Scientist: The target is protein rep from Escherichia coli, possibly a single domain of it: LAENPTARWLFLTLTVKNPPVGELRETLKQMNAAWERLTNRKEFAPVLGWLRSTEITYGNVLGGCHPHFHVVLWVPSSWF

The starting nanobody, numbered sequentially along its chain, is: QVQLVESGGGLVQPGGSLRLSCAASGFTSDDYVMAWFRQAPGKEREGVSWLRWSDGSPTYVDSVKDRFTISRHNANNTVYLQMNMLKPEDTAIYYCAAIVPDYRRRPGGLLVYWGQGTQVTVSS

Here is the predicted structure of the unmutated complex.
């Protein structure tokens, strides 16, 4: 039986322009702050729950990295 | 109560393949997401792949896309992670996870249930 047909799972990937490796910590700090601002917006209030995971990949050449947030969200169907 | 048991880890050479299994029990609905996470020594646990149980929709992190496949067997509530073209960077303890709504704390919460983990080592 369906438990709650009025809500659905949504998957998001969030990324930024690739920083040099030496700037990764500051870039992650800025990404975390941006996420906090997003979750504090009134438009985010209907989100019923979320889980965020960080992925960092590196290029072939020193000085490049690719930070990502992967987010699983539980949201009401009316959000669409 | 939700229980998760992983299996299928082991030692494999670069370029090799492994198939991880996660036997799940204790769910009362299909409103959940099954996931694989991994944790390498000295690093934070990170997501690898997610599967929405209701329709089987998969999602992958970029580092494993095209190499790993998450799948399911509905009748026995088992989730698989087929891992191909393995690299030393894939070495980690792999955890099965179930992400469910916390109906007691709506809105606001998800519950995450974790398995015990299974070691995957990619080394020549």
């Amino acid at each position: 039986l369906a438990e709650n047909p009025t809500a659905r799972w949504l998957f998001l990937t969030l990324t930024v322009k690739n920083p040099p490796v030496g700037e990764l910590r500051e870039t992650l700090k800025q990404m975390n702050a941006a996420w906090e601002r997003l979750t504090n917006r009134k438009e985010f209030a209907p989100v019923l729950g979320w889980l965020r995971s960080t992925e960092i990949t590196y290029g072939n050449v020193l000085g490049g990295c690719h930070p990502h947030f992967h987010v699983v969200l539980w949201v009401p169907s009316s959000w669409f | 109560q939700v229980q998760l048991v992983e299996s299928g880890g082991g030692l494999v050479q670069p370029g090799g393949s492994l198939r991880l299994s996660c036997a799940a029990s204790g769910f009362t609905s299909d409103d959940y997401v099954m996931a694989w996470f991994r944790q390498a020594p000295g690093k934070e646990r990170e997501g690898v792949s997610w599967l929405r149980w209701s329709d089987g929709s998969p999602t992958y992190v970029d580092s494993v896309k095209d190499r790993f496949t998450i799948s399911r067997h509905n009748a026995n509530n088992t989730v698989y992670l087929q891992m191909n073209m393995l690299k030393p960077e894939d070495t980690a303890i792999y955890y099965c996870a179930a992400i469910v709504p916390d109906y007691r704390r709506r809105p606001g919460g998800l519950l995450v249930y974790w398995g015990q983990g299974t070691q995957v080592t990619v080394s020549s």

Colleague: All structures and binding effects here come from a prediction model, not from laboratory measurement.

Scientist: What happens in the first trial, with the binder's P to V at position 101 and Y to Q at 103?

Colleague: The pair underperforms in silico, so the starting design remains our template. In CDR3, P101 rests against the target's W9 and W74, while Y103 only grazes the target. Proline may both stiffen the loop and suit those aromatic rings, but the variant has no reliable placement to examine.

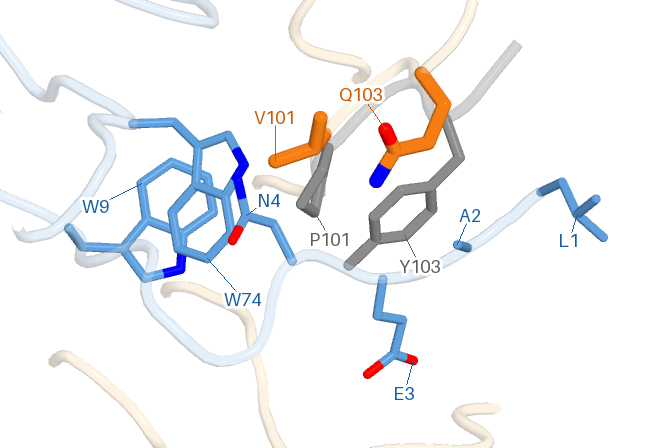
P to V at 101 and Y to Q at 103 near target W9 and W74, with old side chains gray, new ones orange and target residues blue. The close-ups each come from a single predicted structure, whose polar contacts are dashed; the text follows the consensus of the predictions, so the two can differ.

Scientist: And R to Q at position 52, in CDR2?

Colleague: That swap is predicted to stabilize the complex and enters the template. Glutamine loses arginine's hydrogen bond to the backbone of target W9 but still lies against that residue, and binder V112 gains contact with target L51. Perhaps a shorter, neutral side chain fits more easily beside tryptophan.

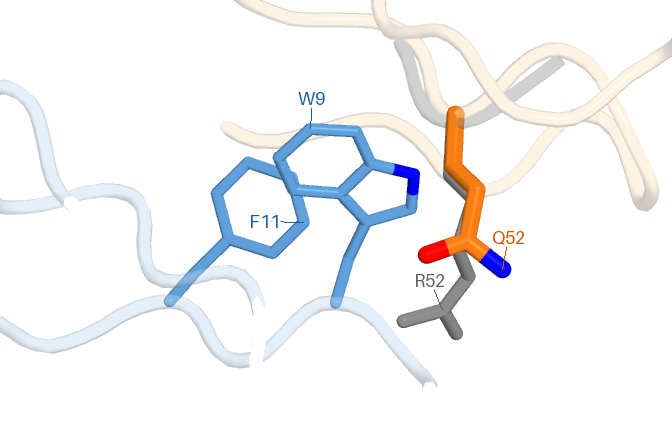
R to Q at 52, with target W9 and F11.

Scientist: What about V to M at position 33 with Q to M at 52?

Colleague: The variant is far inferior by the score. CDR1's V33 nestles against target W9 and F11, and Q52 also meets W9. Two flexible methionines might crowd this patch, though the model cannot position the binder with confidence.

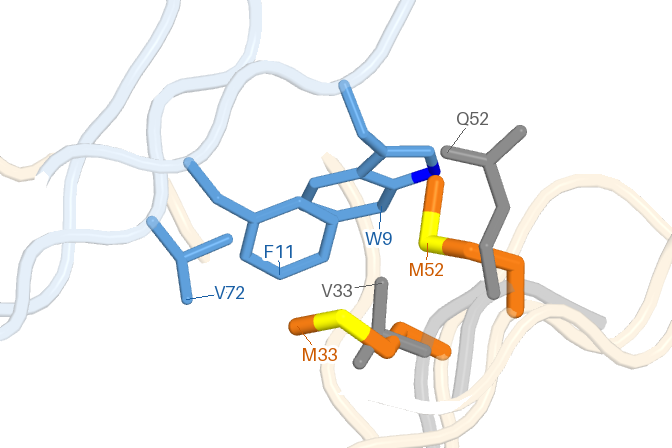
V to M at 33 and Q to M at 52, with target W9, F11 and V72.

Scientist: Suppose we take D to E at position 30, V to L at 33 and L to F at 110?

Colleague: Together they are predicted to destabilize the complex greatly, leaving no dependable binding geometry. D30 only skims target E3, but V33 and CDR3's L110 both press on target W9, with L110 also covering the target's G49 and W50. Enlarging both may overfill that space.

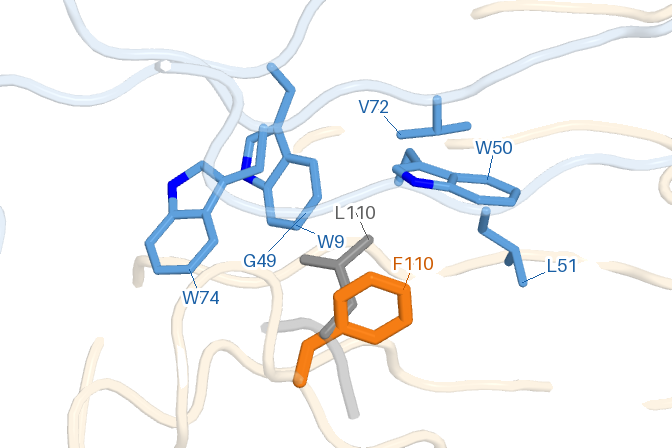
L to F at 110, with target W9, G49, W50 and L51.

Scientist: How do R to H at position 106, G to L at 108 and L to F at 110 fare?

Colleague: They underperform badly in silico, and the binder's placement becomes uncertain. R106 has no lasting contact, while G108 brushes target G49. Glycine permits backbone shapes that leucine resists, so the loop may be distorted, but phenylalanine could equally be responsible.

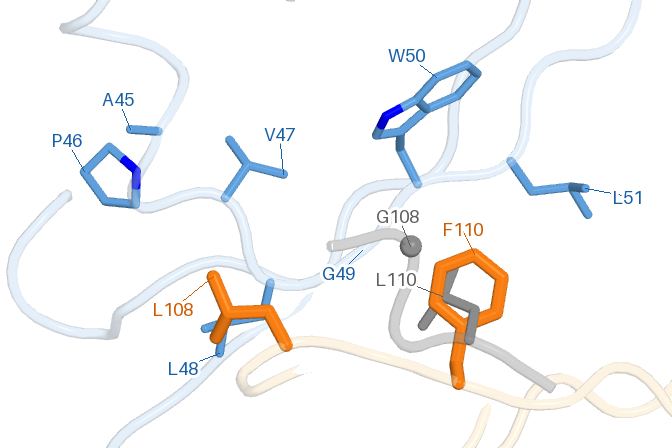
L to F at 110 and G to L at 108, overlaid on the template's pose near target L48, G49 and W50.

Scientist: Next, Y to F at position 32 and G to Y at 109?

Colleague: This pair is inferior by the score. CDR1's position 32 still just grazes target W9, and tyrosine at 109 touches target L48 and G49 as lightly as glycine does. Binder G108 even gains a backbone hydrogen bond with L48, so the contacts don't explain the decline.

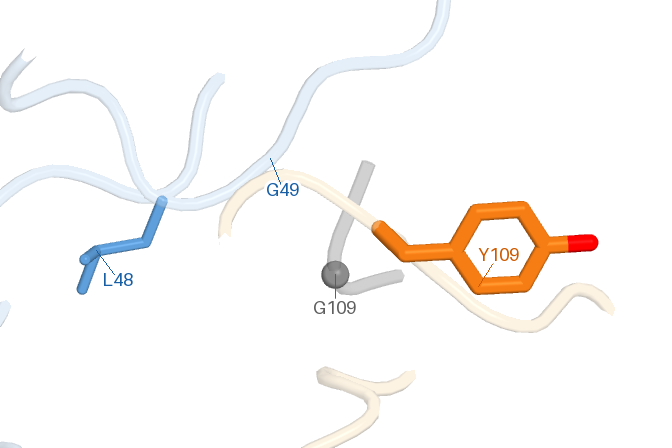
G to Y at 109, with target L48 and G49.

Scientist: What comes of I to N at position 99, P to N at 101 and R to Q at 106?

Colleague: The model predicts strong destabilization and settles on no trustworthy arrangement. In the template's CDR3, I99 lies against target W9 and L51, and P101 against W9 and W74. Polar amides probably make poor partners for that greasy surface, though no swap is isolated.

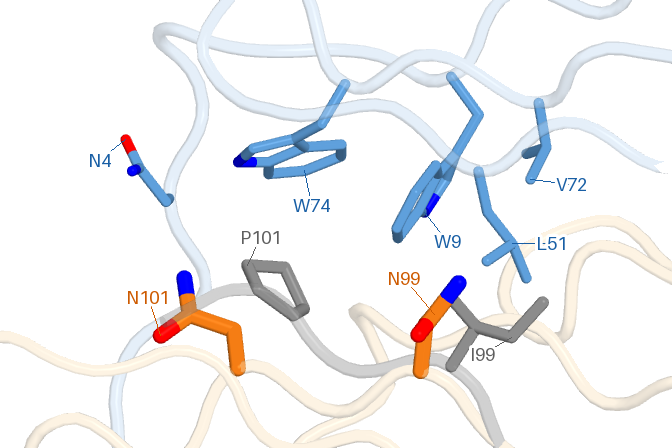
I to N at 99 and P to N at 101, overlaid on the template's pose near target W9, L51 and W74.

Scientist: And Y to L at position 32, P to T at 101 and R to F at 106?

Colleague: That combination is much inferior by the score, again without a credible docking. Of the original residues, only P101 makes substantial contact, with the two target tryptophans. Losing its ring is a plausible cause, although the other swaps could alter the loops.

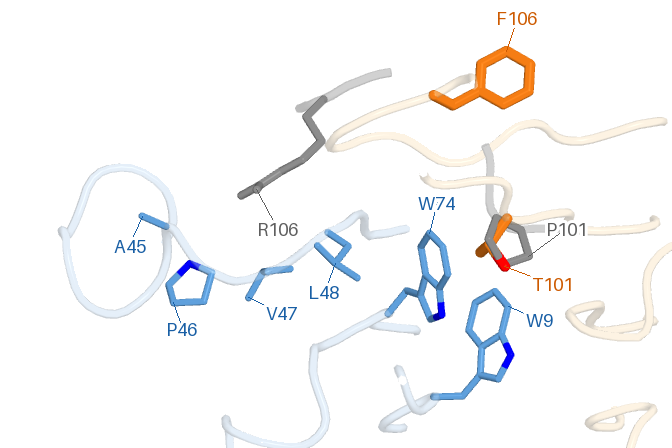
P to T at 101 and R to F at 106, with target W9, L48 and W74.

Scientist: How about S to T at position 29 and D to S at 30?

Colleague: These CDR1 swaps outperform the template in silico, and both are carried forward. Position 29 has no stable contact before or after, and serine loses D30's faint touch on target E3. Removing a negative charge near that glutamate might help, but no new contact accounts for the gain.

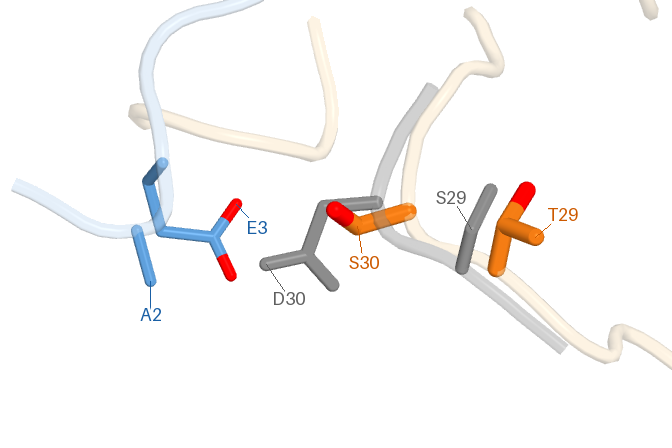
D to S at 30 and S to T at 29, with target A2 and E3.

Scientist: What of Y to K at position 32, I to S at 99 and G to K at 108?

Colleague: They are predicted to destabilize the complex severely. Position 32 still skims target W9. Serine at 99 keeps W9 but no longer reaches target L51, and K108 leans on target L48 while losing glycine's backbone hydrogen bond with target W50. Binder D31 trades its contact with target W74 for a hydrogen bond to W9, and binder D62 nears the like-charged target E55. Binder G109 gains a backbone bond with L48, but the losses apparently dominate.

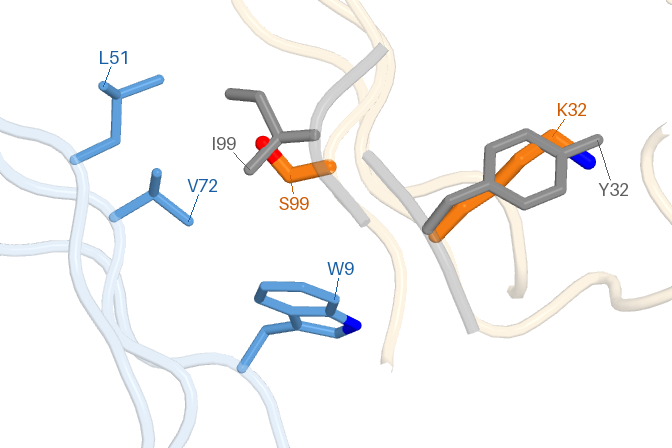
I to S at 99 and Y to K at 32, with target W9, L51 and V72.

Scientist: Then Y to W at position 32, L to F at 110 and V to Y at 112?

Colleague: The trio falls far short of the template in silico, with no convincing binding mode. L110 and V112 normally cover the target's strand from G49 to L51. All three replacements are larger and aromatic, so crowding is a reasonable guess.

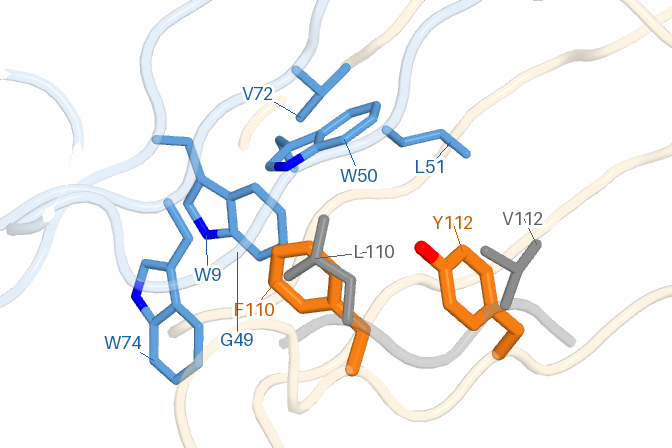
L to F at 110 and V to Y at 112, with target W9, W50 and L51.

Scientist: What follows from D to V at position 31, G to F at 108 and V to M at 112?

Colleague: A large predicted destabilization, with the binder's position unresolved. In the template, D31 meets target W74, G108 bonds backbone to backbone with target W50, and V112 touches target L51. Phenylalanine might disrupt that close backbone approach, but all three swaps disturb contact sites.

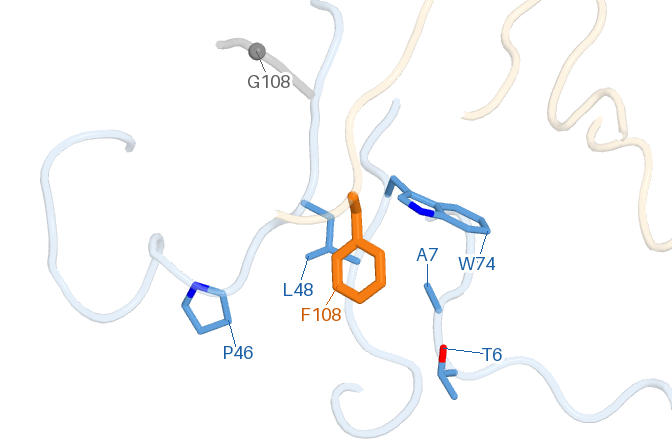
G to F at 108, overlaid on the template's pose near target P46, L48 and W74.

Scientist: And Y to F at position 32 with Q to R at 52?

Colleague: The result is far inferior by the score, even though arginine restores its hydrogen bond to the backbone of target W9. Position 32 touches W9 only lightly either way. This agrees with the earlier preference for glutamine, although F32 may share the blame. An extra hydrogen bond need not improve a design.

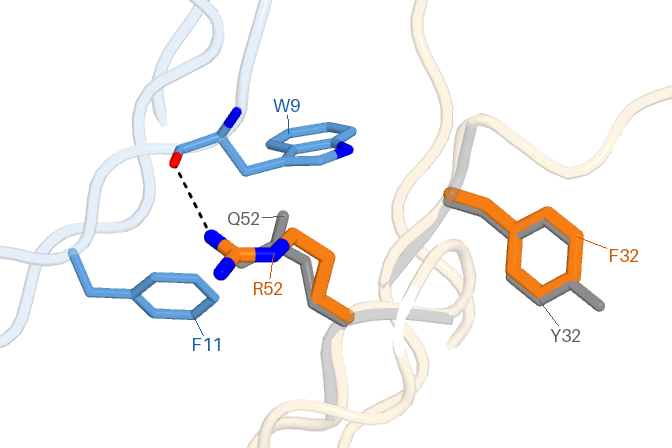
Q to R at 52 and Y to F at 32, with target W9 and F11.

Scientist: What about Q to W at position 52, P to M at 101 and V to M at 112?

Colleague: They underperform heavily in silico, and no pose is well supported. The original residues sit against target W9, W74 and L51. Each replacement is bigger, which suggests that added hydrophobic bulk cannot substitute for fit.

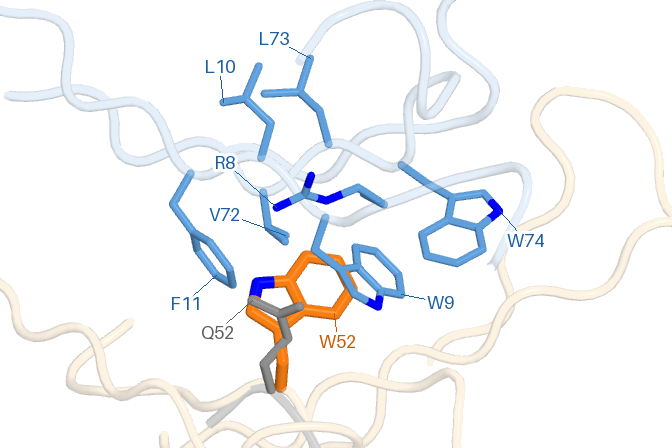
Q to W at 52, overlaid on the template's pose near target W9, F11 and V72.

Scientist: How do Y to V at position 32, T to V at 59 and P to G at 107 do?

Colleague: They are superior by the score, and all join the template. V32 still grazes target W9. In CDR2, V59 keeps threonine's contact with target F11, replacing a hydroxyl with a methyl that should suit the ring. G107 now brushes target L48. Meanwhile binder T28 and T29 gain hydrogen bonds to the backbone of target A2, and binder S30 settles against target L1. CDR1 may have found a better fit, but no single swap can take the credit.

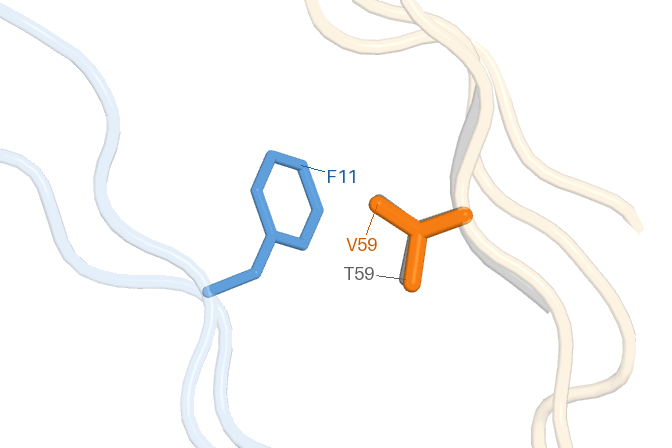
T to V at 59, with target F11.

Scientist: And S to Y at position 30 with L to F at 110?

Colleague: The pair is predicted to destabilize the complex sharply. Tyrosine keeps target L1 but loses serine's hydrogen bonds to target A2. Binder T28 loses its A2 bond too, and binder D31 leaves target E3. F110 adds target L51 to leucine's contacts, and binder S63 gains a backbone bond to target E55, apparently too little to offset the loosened CDR1.

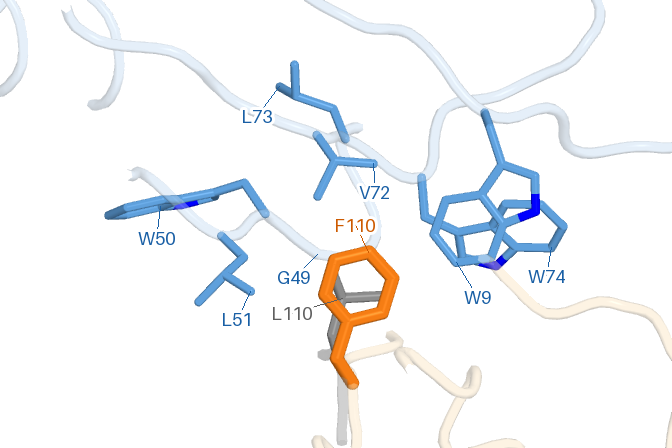
L to F at 110, with target W9, W50, L51 and W74.

Scientist: Which design is best overall?

Colleague: The template carrying T29, S30, V32, Q52, V59 and G107. It is far superior to the start by the score, and its predicted interface is confident: QVQLVESGGGLVQPGGSLRLSCAASGFTTSDVVMAWFRQAPGKEREGVSWLQWSDGSPVYVDSVKDRFTISRHNANNTVYLQMNMLKPEDTAIYYCAAIVPDYRRRGGGLLVYWGQGTQVTVSS

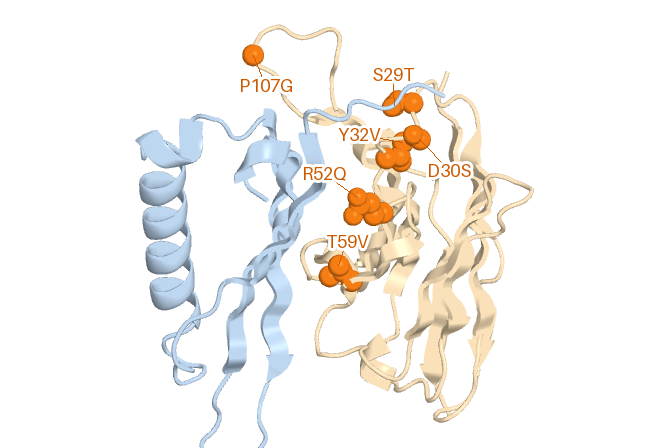
The whole final complex, target pale blue and binder pale orange, with side chains that differ from the start as orange spheres.

Scientist: So what does this target want from a binder?

Colleague: The predictions favor compact nonpolar side chains on the target's W9, F11, L51 and W74, supplied by binder V33, V59, I99, P101, L110 and V112. The binder's own W50 also covers F11, and neutral glutamine beats arginine at 52. Small polar residues at binder 28 to 30 hydrogen-bond to the backbone of target A2, and glycines at 108 and 109 appear to suit the strand around target L48. Framework G47, V61 and S63 extend the contact to target S53 and E55.

The predictions disfavor designs that enlarge binder 33, 110 or 112, make 99 polar, replace P101 or those glycines, or put tyrosine at 30. Those swaps all come in combinations, so each warning is an inference.